The target was a HicA family toxin from a type II toxin-antitoxin system of Thermus.

Target sequence: MPPKYRELRRWLRQAGFELQPGRGKGDHEVWKHPDGRLVILDPGKDPPPLGTFKKMLRDAGLPEEPFRERGRARKQRG

Starting minibinder sequence: GLAAERRGLAALRRRILRRIRRDPTLADVDRGRGEVHRFMKAVQALGPDEDSPDYTRLHGEATDFLMELERIYDAVRAAEAQ

Modelled complex:
């Protein structure tokens, strides 16, 4: 199960991405890595749908496996 | 589902890129980003099945275009700094 956007943002920061202030509108966010990678967060449903989440991971160059464990932990609390 | 919305996004992309090519300014790129954002908020307000492959495709196309616009923004900014 995908994580909530709050958790996804934390994971992007841990991976070295930085939120670009002033580059987004509303809840639209631009995240950039020093190596040139770029990720757009344009939230709808929270947590994001699986397909949307997978695309964001691809854009970020991040594997799915660590994020699947976070989703399971969140489910246990509900 | 969402075929009309995907066609609408493609038409929006063409209009934005045509406008930017005529006079590439940071303000025009920012206006285009706002138009894409508003388009996607309007789609989301319709209450689509966001788990569907059709929604994934549409949202991905929109975020791909937003990524393209960010790269254009950076290029215009770099050209203005020269």

All structures and outcomes were computed, not measured, with each change judged by how a structure prediction model scored the interface.

The first design combined D51Q and E70P. The binder's Asp51, in a loop, had formed a salt bridge with target Lys45, while Glu70, in helix 3, had paired with target Arg23 and rested against Val30 and Leu38. By the model, this design was far less likely to bind than the start. It could not be placed reliably on the target. Both swaps removed a negative charge, and proline can disrupt a helix, but their effects could not be separated.

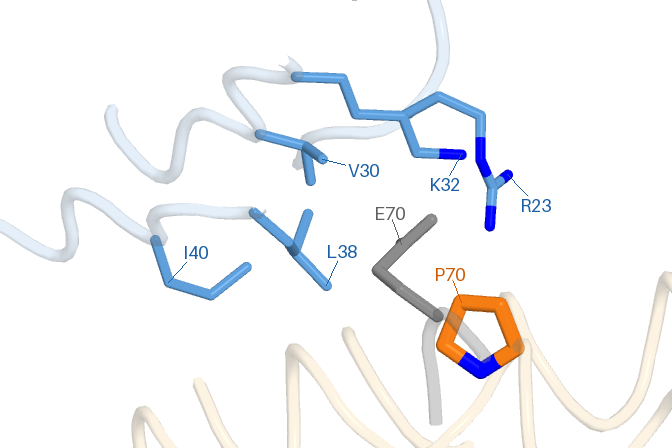
E70P overlaid on the earlier pose, with the old side chain gray, the new one orange, and target residues including Arg23, Val30 and Leu38 blue. Dashes in these pictures mark polar contacts in a single prediction; some don't hold up in repeat predictions, and the text doesn't count them.

Next came E50P and G60A. The binder's loop residue Glu50 had touched target Lys45 and hydrogen-bonded to its backbone, and Gly60, in helix 3, had grazed target Lys55. The score was essentially unchanged, so the start remained the running best. Pro50 still touched Lys45 without the hydrogen bond, and Ala60 settled against Lys55. Small gains and losses may have canceled.

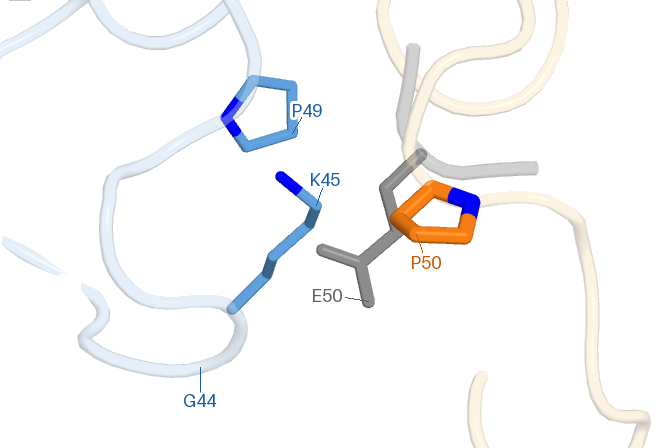
E50P beside target Gly44, Lys45 and Pro49.

E70Y put an aromatic ring in place of the glutamate paired with target Arg23. The design was far inferior by the score. No dependable binding arrangement emerged, suggesting that a bulky, neutral side chain could not stand in for the carboxylate.

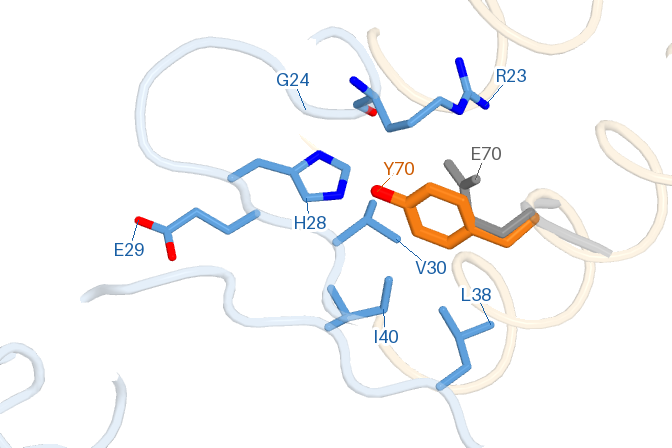
E70Y overlaid on the earlier pose, near target Arg23, His28, Val30 and Leu38.

T56Q lengthened a helix 3 residue that had lain against target Gly51. The model rated this design more likely to bind, and it became the running best. Gln56 reached target Pro49 and hydrogen-bonded to the backbone of Gly51 and Thr52, while binder Asp51 added packing against target Lys45. Fuller contact with the patch around Pro49 probably helped.

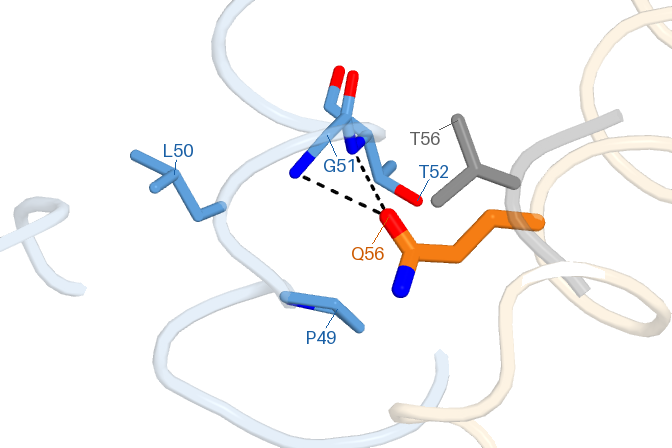
T56Q with target Pro49, Leu50, Gly51 and Thr52.

H59Y changed a helix 3 histidine that had hydrogen-bonded to the backbone of target Asp42. By the score, it was inferior to the running best. Tyr59 leaned on target Asp42, Thr52 and Lys55 but lacked that bond, and binder Gln56 lost contact with target Pro49. The larger ring may have unsettled its neighbors while giving up a well-placed polar interaction.

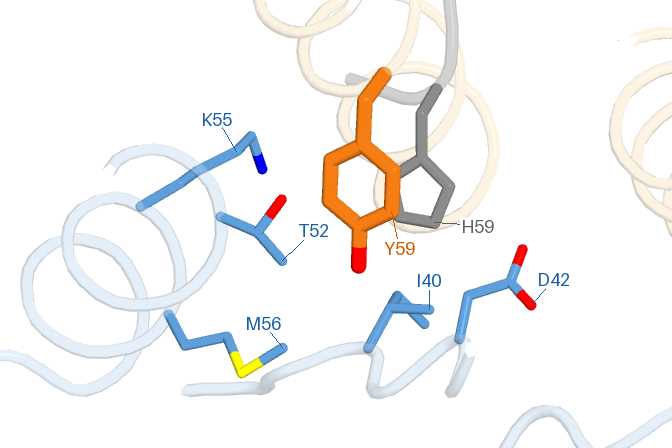
H59Y among target Asp42, Thr52 and Lys55.

R33T and D64L were tried together. Arg33, in helix 2, had hydrogen-bonded to the backbone of target Arg23 and Gly24, despite Arg23's like charge. Asp64, in helix 3, had formed a salt bridge with target Lys55, near the target's acidic Asp59. This design was much less likely to bind, by the model. The binder shifted, leaving Thr33 only brushing target Arg23 and His28, and Leu64 without a consistent partner. Losing either the backbone bonds or the salt bridge could have contributed.

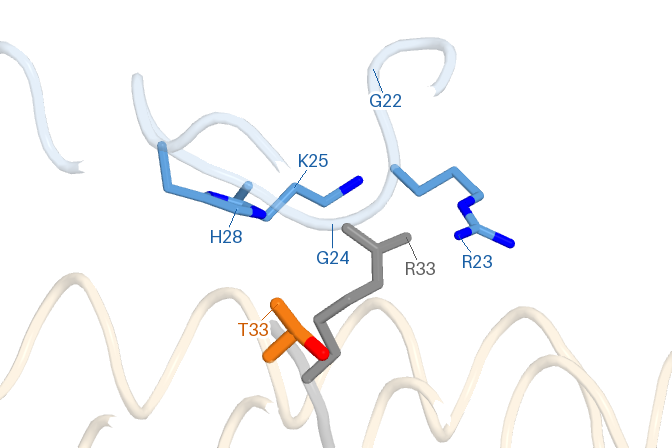
R33T near target Arg23, Gly24, Lys25 and His28.

A62R placed a long, positive side chain at a helix 3 position that had made no lasting target contact. It scored about level with the running best and was not kept. Arg62 formed a salt bridge with target Asp42, while binder Asp30 switched from target Arg23 to Lys25. The new pairing may only have repaid the cost of restraining a flexible, hydrated side chain.

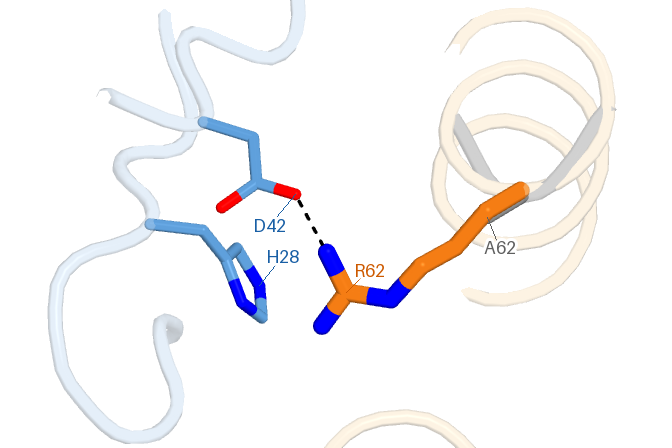
A62R with target His28 and Asp42.

E70H replaced the glutamate that, in the running best, bridged both Arg23 and Lys32 of the target. The model judged binding far less likely and found no convincing placement. Histidine, usually neutral, presumably could not satisfy these positive partners.

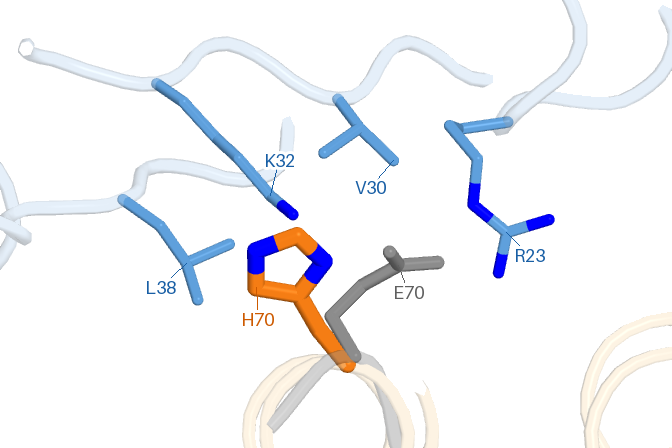
E70H overlaid on the earlier pose, beside target Arg23, Val30, Lys32 and Leu38.

M67E introduced a charge in helix 3 where methionine had nestled against target Leu38, Ile40 and Asp59. The result was greatly inferior by the score. The binder adopted a different pose, with Glu67 forming a salt bridge to target Arg13. A carboxylate was probably ill suited to the original site, which offered hydrophobic side chains and another acid.

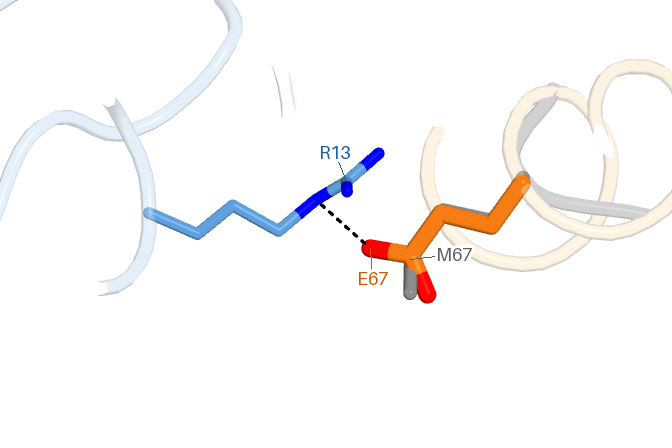
M67E near target Arg13, with the old binder overlaid on the new pose.

Q44E altered a helix 2 residue that had only skimmed target Asp42. Predicted binding was about as likely as before, and the running best stood. Glu44 sat near the like charge of Asp42, perhaps tolerated because such a peripheral position could stay hydrated.

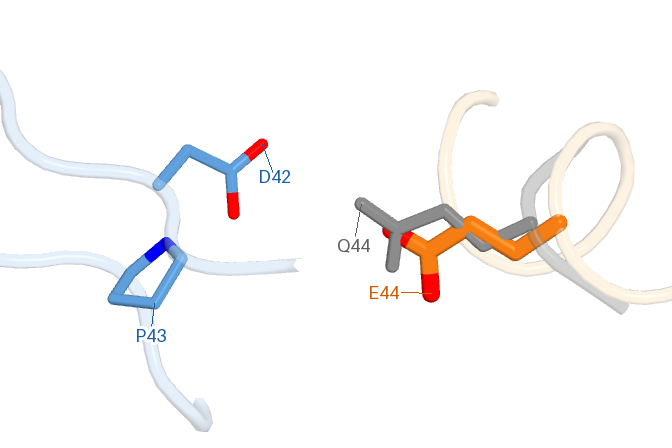
Q44E beside target Asp42 and Pro43.

Q56V exchanged the glutamine that touched target Pro49 and bonded to the Gly51 and Thr52 backbone for a small hydrophobic residue. The two designs were comparable by the score, and Gln56 stayed. Val56 lost the hydrogen bonds but contacted Pro49 and Gly51. This suggested that reaching Pro49, which the original threonine had not done, mattered more than those bonds.

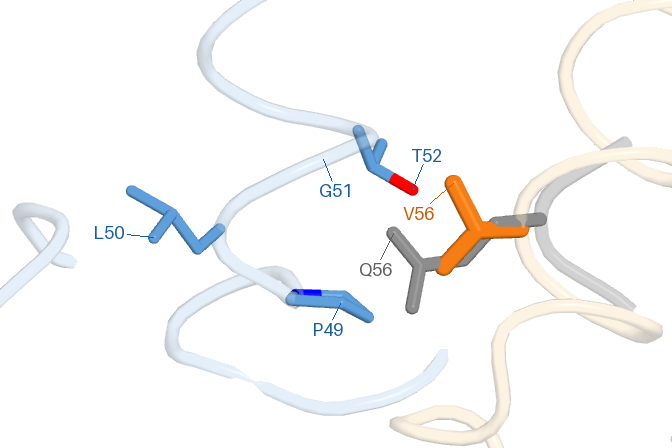
Q56V with target Pro49, Leu50, Gly51 and Thr52.

H37S shortened a helix 2 residue that had rested on target Lys25. This design was superior by the score and became the running best, carrying T56Q with it. Ser37 hydrogen-bonded to the Lys25 backbone, and binder Glu70 added packing against target Lys32. A small hydroxyl side chain probably fitted this glycine-rich target loop better than a ring did.

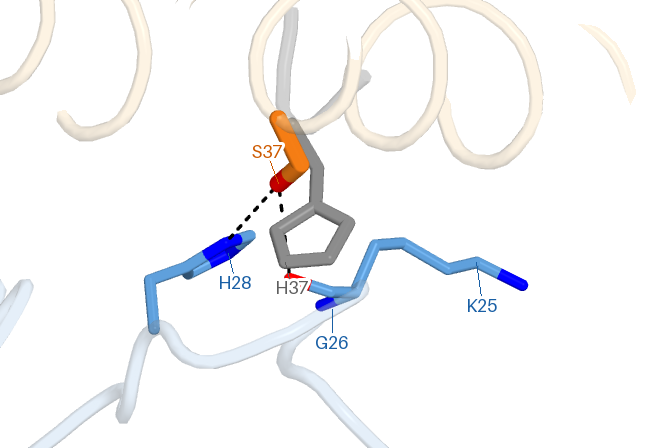
H37S near target Lys25, Gly26 and His28.

E70W brought in tryptophan where glutamate had paired with target Arg23 and Lys32 and lain over Val30 and Leu38. Binding became far less likely, by the model. No trustworthy pose was available to inspect, but the lost charge was again a plausible cause, perhaps compounded by bulk.

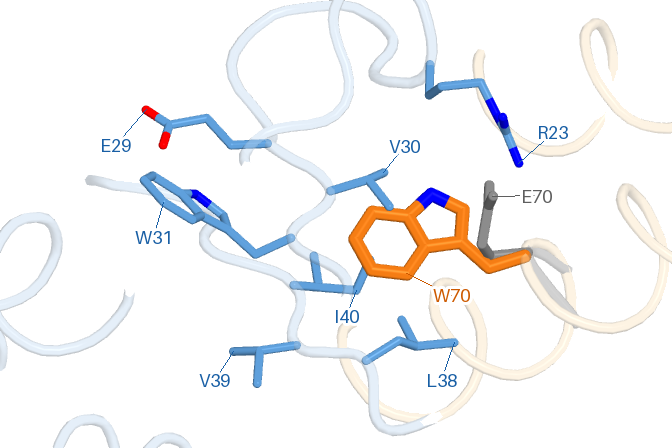
E70W overlaid on the earlier pose, among target Arg23, Val30, Leu38 and Ile40.

Another design combined R33Q and V76L. The binder's Arg33 had touched target Arg23 and Lys25 and bonded to the Arg23 backbone, whereas Val76, in helix 3, had no regular target contact. The pair proved superior by the score, and both swaps joined the running best. Gln33 hydrogen-bonded to Arg23 and still touched Lys25, while Leu76 stayed out of the interface. Easing repulsion while retaining a hydrogen bond was a plausible explanation, although neither swap was tested alone and leucine might have steadied the helix.

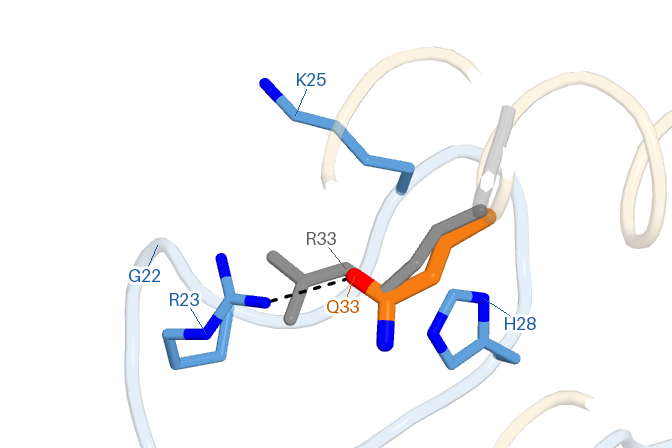
R33Q beside target Arg23, Lys25 and His28.

Q56H substituted a ring for the glutamine spanning target Pro49, Gly51 and Thr52. The model found this design less likely to bind than the running best. His56 touched only Gly51. Since valine had managed without the hydrogen bonds, losing Pro49 was the likelier cause.

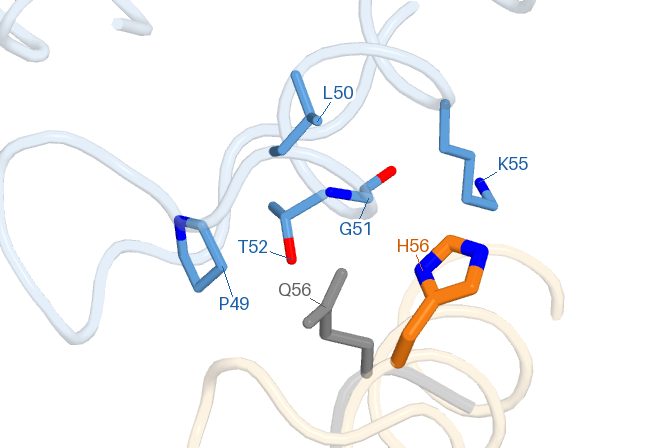
Q56H with target Pro49, Gly51, Thr52 and Lys55.

E70M offered a flexible, neutral side chain in place of the glutamate contacting target Arg23, Val30, Lys32 and Leu38. By the score, it was far inferior. Met70 still lay against Arg23, Val30 and Leu38, but the salt bridges were gone. With much of the packing preserved, this pointed to charge as the glutamate's key contribution.

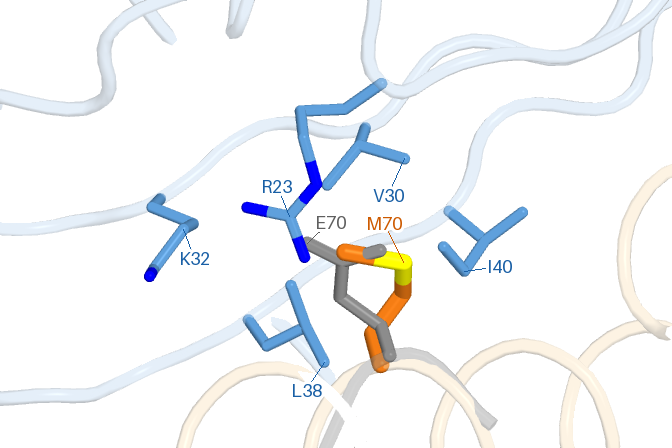
E70M among target Arg23, Val30, Lys32 and Leu38.

The best design overall carried R33Q, H37S, T56Q and V76L. By the model, it was far more likely to bind than the start, and its interface was confidently predicted.

Final sequence: GLAAERRGLAALRRRILRRIRRDPTLADVDRGQGEVSRFMKAVQALGPDEDSPDYQRLHGEATDFLMELERIYDALRAAEAQ

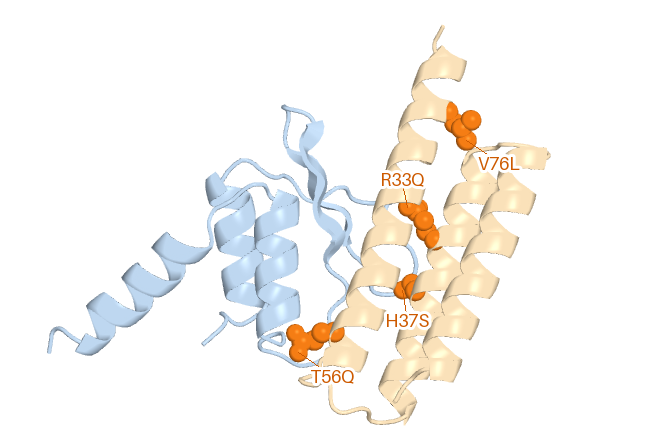
The final complex, with the target pale blue, the binder pale orange, and side chains changed from the start as orange spheres.

Against this target, the predictions favored a binder whose helix 3 presented Glu70 to target Arg23 and Lys32, and hydrophobic Met67 to target Leu38 and Ile40. Along that helix, they preferred histidine to tyrosine at position 59, bonding to the target's Asp42 backbone, and glutamine or valine at 56, reaching target Pro49. In helix 2, they favored small, polar Ser37 against the target's Lys25 backbone and, less certainly, neutral Gln33 beside target Arg23. The binder's Asp51 and Asp64 retained salt bridges to target Lys45 and Lys55, although their individual worth was not isolated.

Added charges at binder positions 44 and 62 brought no clear predicted benefit. The changes to avoid, by the model, were neutral replacements for Glu70, an acid at 67, and rings at 56 or 59 that gave up existing contacts.